# Reading the interface between a minibinder and SigE

The target is the ECF RNA polymerase sigma factor SigE from Parabacteroides, possibly a single domain of it: MPAYHDNESDTDVLKDFSEILFSNEETIPSPETEYLRSLVWTELEIALAELPPEQQEIFELTELDGILVKEISKTTGVSVNTLLSRKHYAVEHLRKRLAGLYQDILYS

The starting design is a 73-residue minibinder with three helices: MEREVSEEELRERLRRFYAGEPSEAARRFREQKEDYERALEMLQRGEGGEEERERIEEFYRLQESLLARLIAQ

Binder helix 1 lies along target E57, L61 and T75, and helix 2 crosses target E60 and W41. Helix 3 covers a largely hydrophobic surface running from target F22 and W41 to F59, V91 and L94. All structures and verdicts here come from computation, with no affinity measured.

Each variant is compared with the working design, the best so far. Mutated residues always belong to the binder, and the partners they touch to the target.

## The surface around target W41

Problem: Binder L70 sits against target F59, V91 and L94, A26 grazes E45, and M1 has no steady partner. What do M1Q, A26K and L70W do?

Solution: Predicted binding is essentially unchanged, so the working design stays. W70 reaches W41 and L44 and hydrogen-bonds to E63, while K26 pairs with E60. Leaving V91 and L94 may offset these additions.

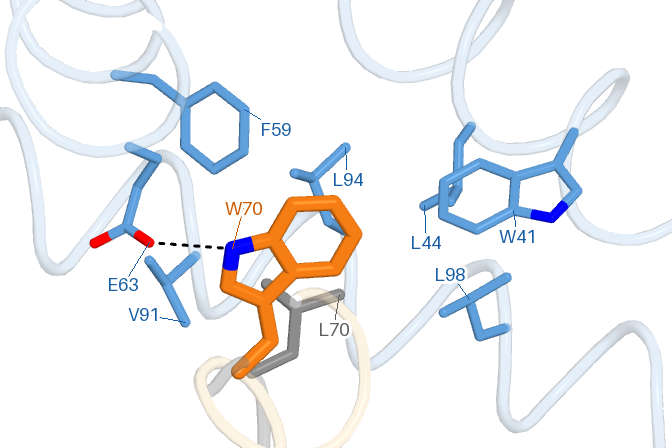
L70W near target W41, F59 and E63, with the old side chain gray, the new one orange and the target blue. Each close-up shows one of several predicted models, with close polar atoms joined by dashes; the text counts only contacts that most of the models share.

Problem: Binder R3, E7 and Y36 only skim the target, near D65, T75 and E34 respectively. What about R3L, E7H and Y36R?

Solution: They are expected to make little difference and are dropped. H7 hydrogen-bonds to E71 and R36 forms a salt bridge with E34, but such polar contacts may only repay the cost of shedding water.

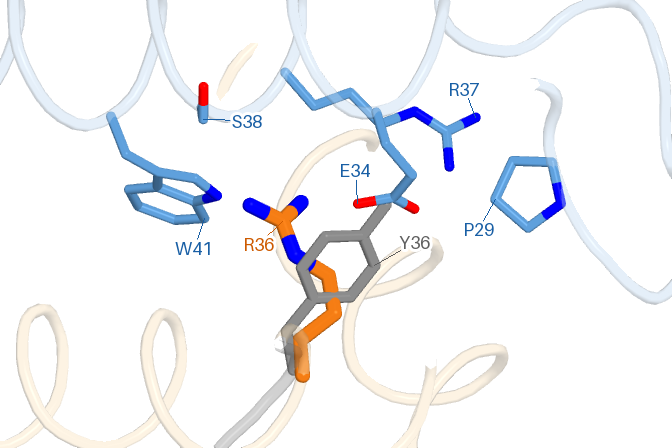
Y36R beside target P29, E34 and R37.

Problem: Binder L10 rests on target L61, I72 and T75, F29 covers W41 and L44, and R69 pairs with E63. How do L10I, F29I and R69E fare?

Solution: The predicted loss is large, and the variant is discarded. It cannot be placed reliably on the target. Repulsion between binder E69 and target E63 is plausible, but no mutation is tested alone.

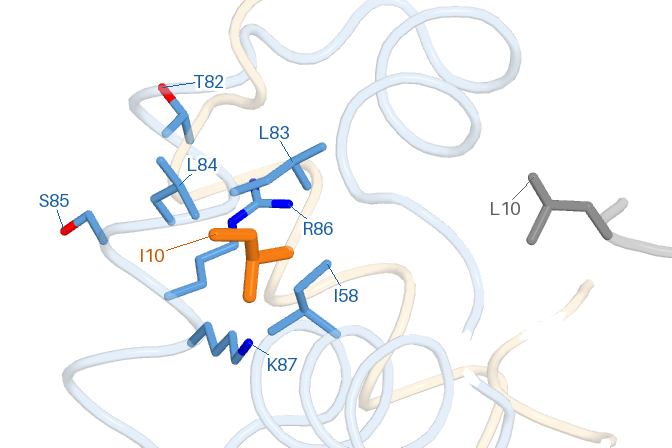
L10I, with the variant laid onto the earlier pose, and target I58 and T82 through K87.

Problem: Binder A25 touches target E60, Q63 lies against F22 and W41, and Q73 meets V91 and R95. What follows from A25G, Q63L and Q73N?

Solution: A large predicted gain makes this the working design. L63 adds R37 and V40, N73 hydrogen-bonds to target E63, and G25 keeps a backbone hydrogen bond to E60. Leucine probably suits the oily patch better than glutamine, though all three mutations may contribute.

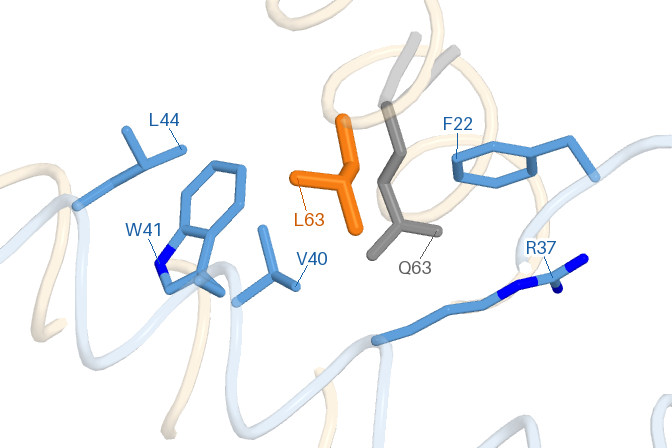
Q63L among target F22, R37, V40 and W41.

## The patches at target F22 and L94

Problem: Binder E2 grazes target G66, binder F17 covers P53 and E57, and L67 meets S18 and F22. Do E2F, F17L and L67F change anything?

Solution: They are predicted to weaken binding and are not kept. F67 reaches more partners, including L21 and L98, and F2 meets L68. However, L17 gives up P53, and hydrogen bonds to Q56 and E60 disappear, perhaps outweighing the extra packing.

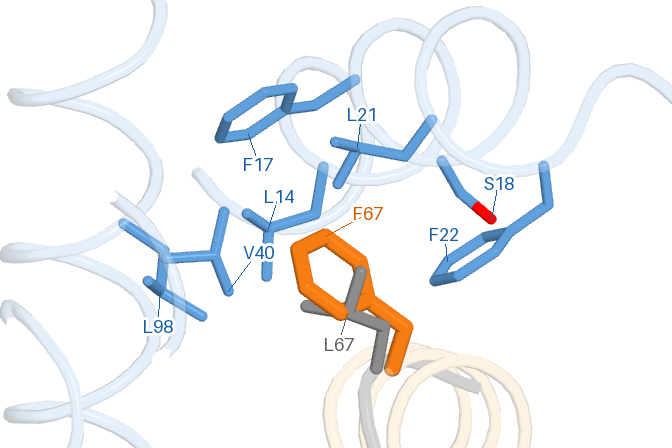
L67F beside target S18, L21, F22 and L98.

Problem: Binder F29 spreads across target W41, L44, E45, L48 and L64. K33 hydrogen-bonds to T42, and L70 contacts target F59, V91 and L94. What of F29L, K33H and L70I?

Solution: This set is expected to help, and it carries forward. L29 retains only W41, H33 hydrogen-bonds to S38 and E45, and I70 trades packing at V91 for R95. Fit may matter more here than breadth of contact.

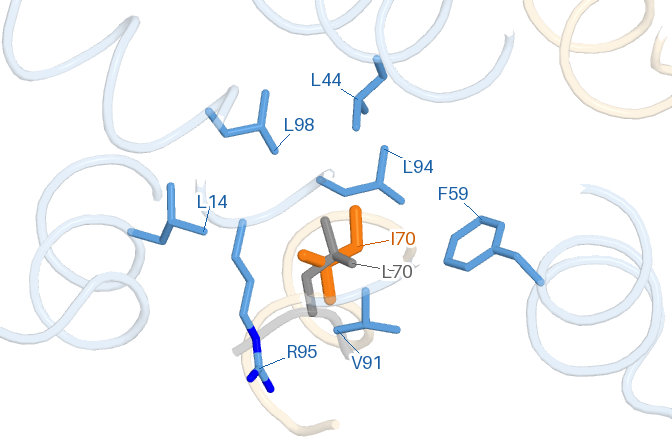
L70I among target F59, V91, L94 and R95.

## Binder helix 1 and the adjoining loop

Problem: Binder L14 touches target E57 and T76, L62 touches W41, and L63 meets F22, R37 and W41. What happens with L14Q, L62H and L63P?

Solution: Binding is predicted to weaken, so the working design stands. Q14 keeps only T76, while H62 and P63 lack steady partners. Lost hydrophobic packing is a likely cause, and proline may also distort helix 3.

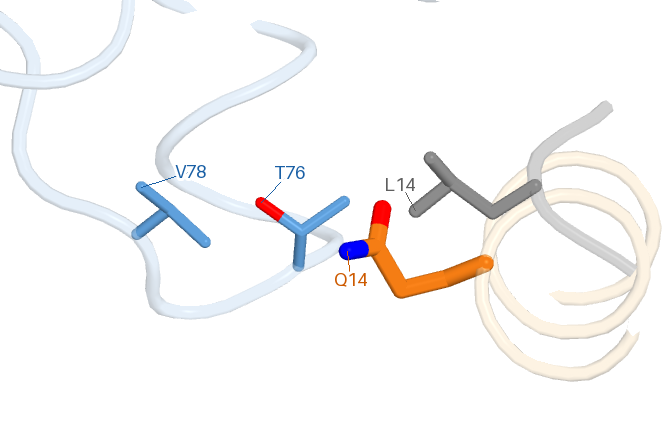
L14Q near target T76 and V78, with the old binder laid onto the new pose.

Problem: Binder R13 pairs with target D65, S23 skims Q56, and L62 leans on W41. Where do R13I, S23H and L62V lead?

Solution: The prediction hardly moves, and none is retained. I13 loses the salt bridge, H23 meets A49 and hydrogen-bonds to Q56, and V62 keeps W41. The changes may cancel.

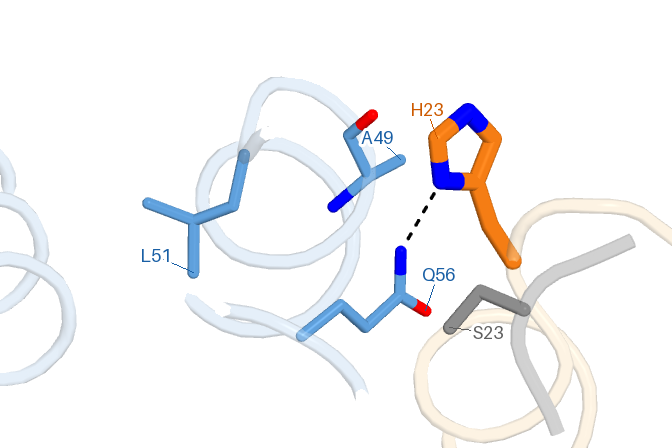
S23H beside target A49, L51 and Q56.

Problem: Binder L10 nestles among target L61, I67, I72 and T75, E64 touches F22, and A72 grazes R95. How do L10E, E64D and A72G compare?

Solution: It is a predicted draw, leaving the working design in place. The binder shifts, and E10 hydrogen-bonds to the L68 backbone while approaching the like-charged E71. D64 still touches F22. The shift may accommodate the new charge.

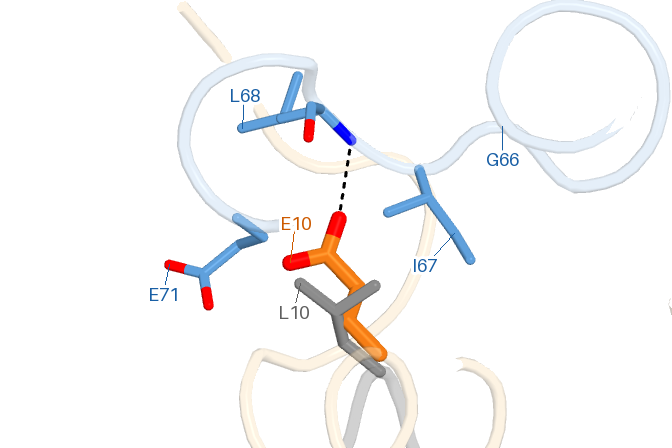
L10E near target I67, L68 and E71, with the old binder laid onto the new pose.

## Binder helix 3 and the C terminus

Problem: Binder R28 pairs with target D65, E37 skims S38, and I70 sits against target F59, L94 and R95. What do R28H, E37D and I70M bring?

Solution: They are expected to hurt badly and are rejected. H28 loses the salt bridge, D37 approaches the acidic E34, and M70 leaves target F59 for L44, V91 and L98. Both charge and shape could be responsible.

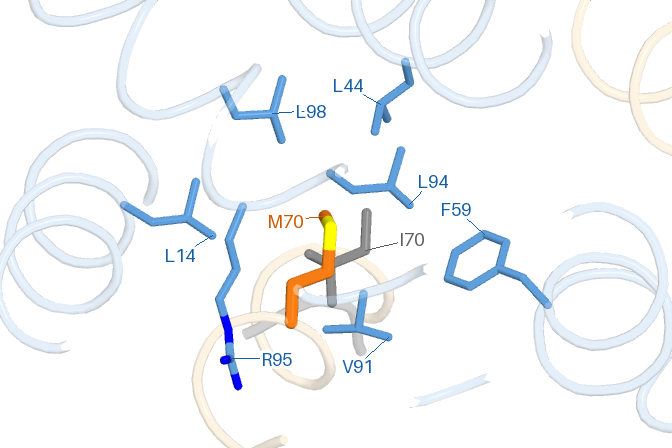
I70M among target L44, F59, L94 and L98.

Problem: Binder E37 lightly meets target S38, binder F59 lies on W41, and N73 hydrogen-bonds to E63. What is the effect of E37A, F59Y and N73E?

Solution: A large predicted loss rules them out. A37 has no steady partner, and Y59 adds a hydrogen bond to W41. E73 pairs with K87 but sits near target E63, where repulsion may outweigh that attraction.

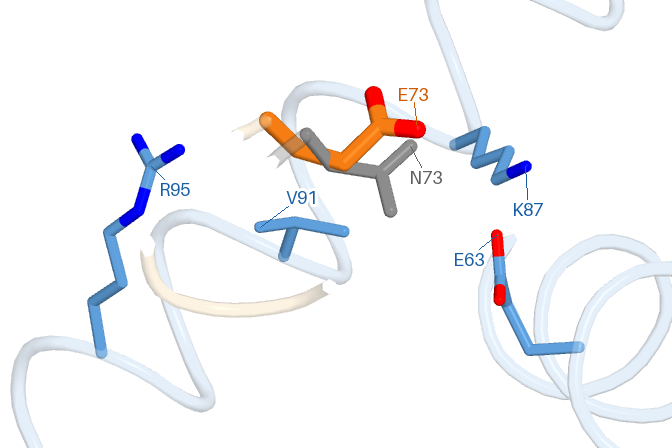
N73E beside target E63, K87, V91 and R95.

Problem: Binder Y60 touches target P29 and R37, I70 meets target F59, L94 and R95, and N73 bonds to E63. What about Y60F with the reversions I70L and N73Q?

Solution: Together they are predicted to weaken binding, so they are set aside. F60 swaps P29 for E34, L70 returns to V91, and Q73 keeps the E63 bond. Such similar contacts do not readily explain the result.

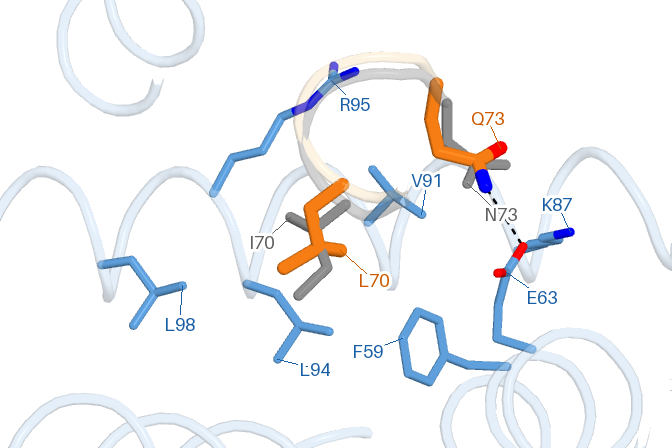
I70L and N73Q near target F59, E63, V91 and R95.

Problem: Binder Y18 hydrogen-bonds to target E57, binder F59 rests on W41, and L67 touches S18. How do Y18N, F59E and L67Y perform?

Solution: The result is a predicted loss, and the working design remains. N18 only brushes E57, E59 hydrogen-bonds to W41, and Y67 spreads to partners including target L14, L21 and L98. Replacing an aromatic ring with a charge beside W41 may cost more than Y67 recovers.

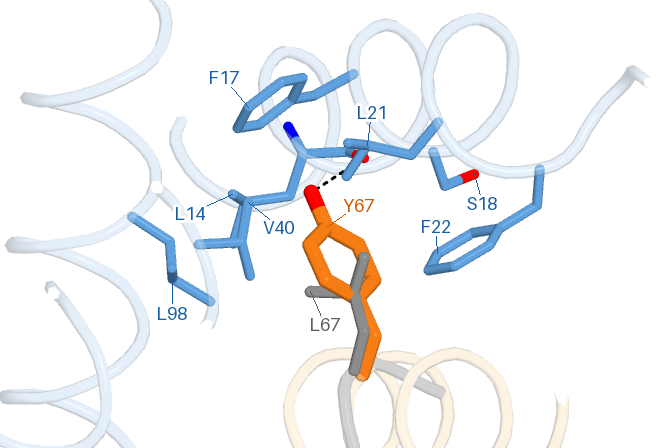
L67Y among target L14, S18, L21, F22 and L98.

## The start of binder helix 2 and the N terminus

Problem: Binder G25 skims target E60 and L64, Y60 contacts P29 and R37, and E64 lies against F22. What comes of G25Y, Y60D and E64V?

Solution: Binding is predicted to weaken sharply, and the variant is dropped. Y25 presses against E60 and L64, D60 pairs with R37, and V64 keeps F22. Losing the ring at binder position 60 may matter, but the contacts show no clear cause.

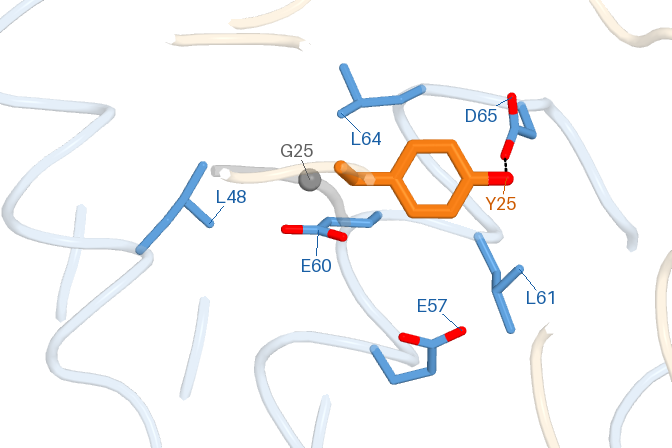
G25Y beside target E60, L64 and D65.

Problem: Binder R11 touches target T75, A26 has no steady partner, and E64 meets F22. What do R11Y, A26I and E64I do?

Solution: They are expected to hurt greatly and go no further. Y11 nearly leaves T75, I26 gains Q56 and E60, and I64 retains F22. These contacts leave the size of the loss unexplained.

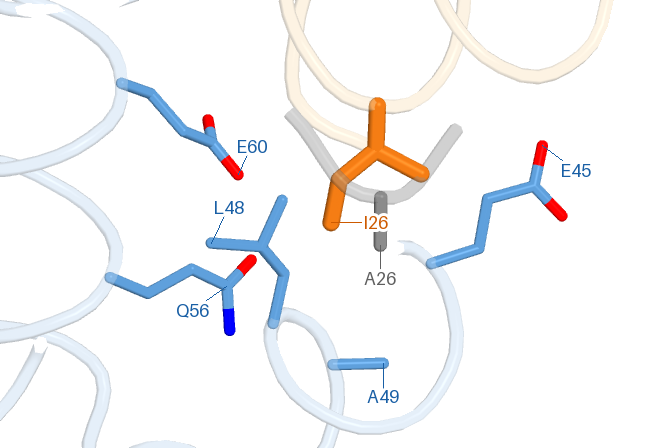
A26I near target E45, Q56 and E60.

Problem: Binder E2 rests on target L68, V5 rests on I67, and Y18 hydrogen-bonds to E57. How do E2P, V5I and Y18R fare?

Solution: They are predicted to strengthen binding and join the working design. P2 and I5 keep the same partners, while R18 forms a salt bridge with E57. Charge pairing and a stiffer, more hydrophobic loop may both contribute.

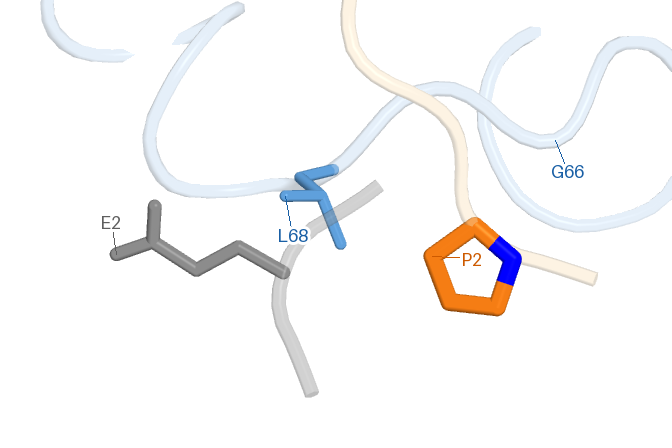
E2P beside target G66 and L68, with the old binder laid onto the new pose.

Problem: Binder P2 touches target L68, E64 touches F22, and I70 meets target F59, L94 and R95. What follows from P2Y, E64R and I70L?

Solution: The predicted loss is large, so the working design holds. Y2 moves to G66, R64 keeps F22, and L70 shifts its packing to V91. Hydrogen bonds from binder H33 to W41 and from N73 to E63 vanish, suggesting a disturbance beyond the mutated sites.

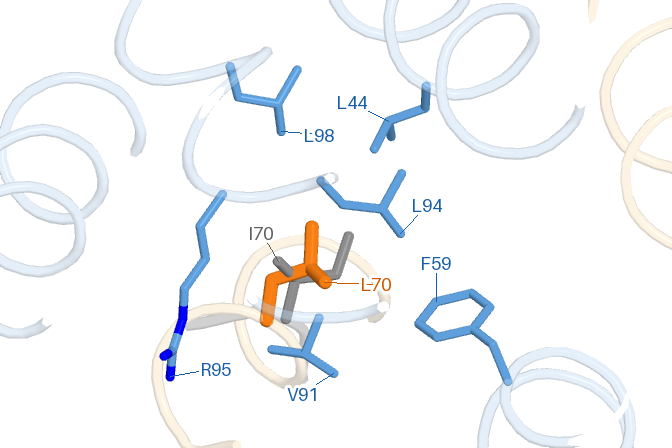
I70L among target F59, V91, L94 and R95.

## The whole interface

The best design, a large predicted gain over the start, carries E2P, V5I, Y18R, A25G, F29L, K33H, Q63L, L70I and Q73N: MPREISEEELRERLRRFRAGEPSEGARRLREQHEDYERALEMLQRGEGGEEERERIEEFYRLLESLLARIIAN

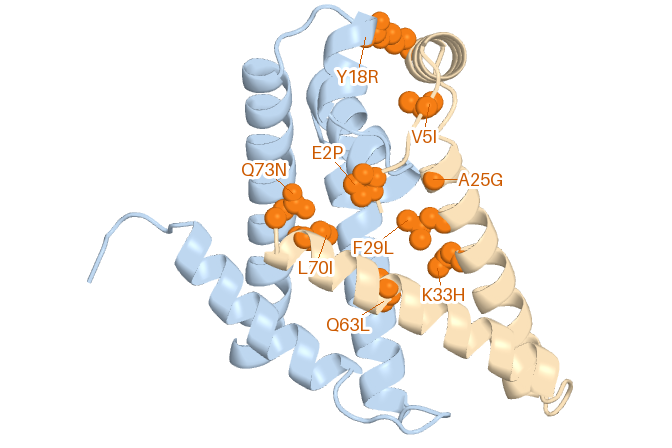
The final complex, with the target pale blue, the binder pale orange and side chains that differ from the start as orange spheres.

Because the mutations come in groups, preferences at single positions are inferences. The predictions favor medium-sized aliphatic side chains on binder helix 3: L63 against target F22 and W41, L67 against S18, and I70 against target F59 and L94. Binder L29, H33 and F59 also gather around W41, with Y60 on nearby R37. Near the target's acidic residues, the predictions favor a small binder G25 and complementary partners: R18 for E57, and R69 and N73 for E63.

On the binder, they disfavor variants with an acid at 69 or 73, proline at 63, an aromatic ring at 67, or a replacement for F59, Y60 or I70. They also favor keeping binder position 64 acidic. Every variant that removes this charge shows a large predicted loss, although its contact with target F22 does not explain why.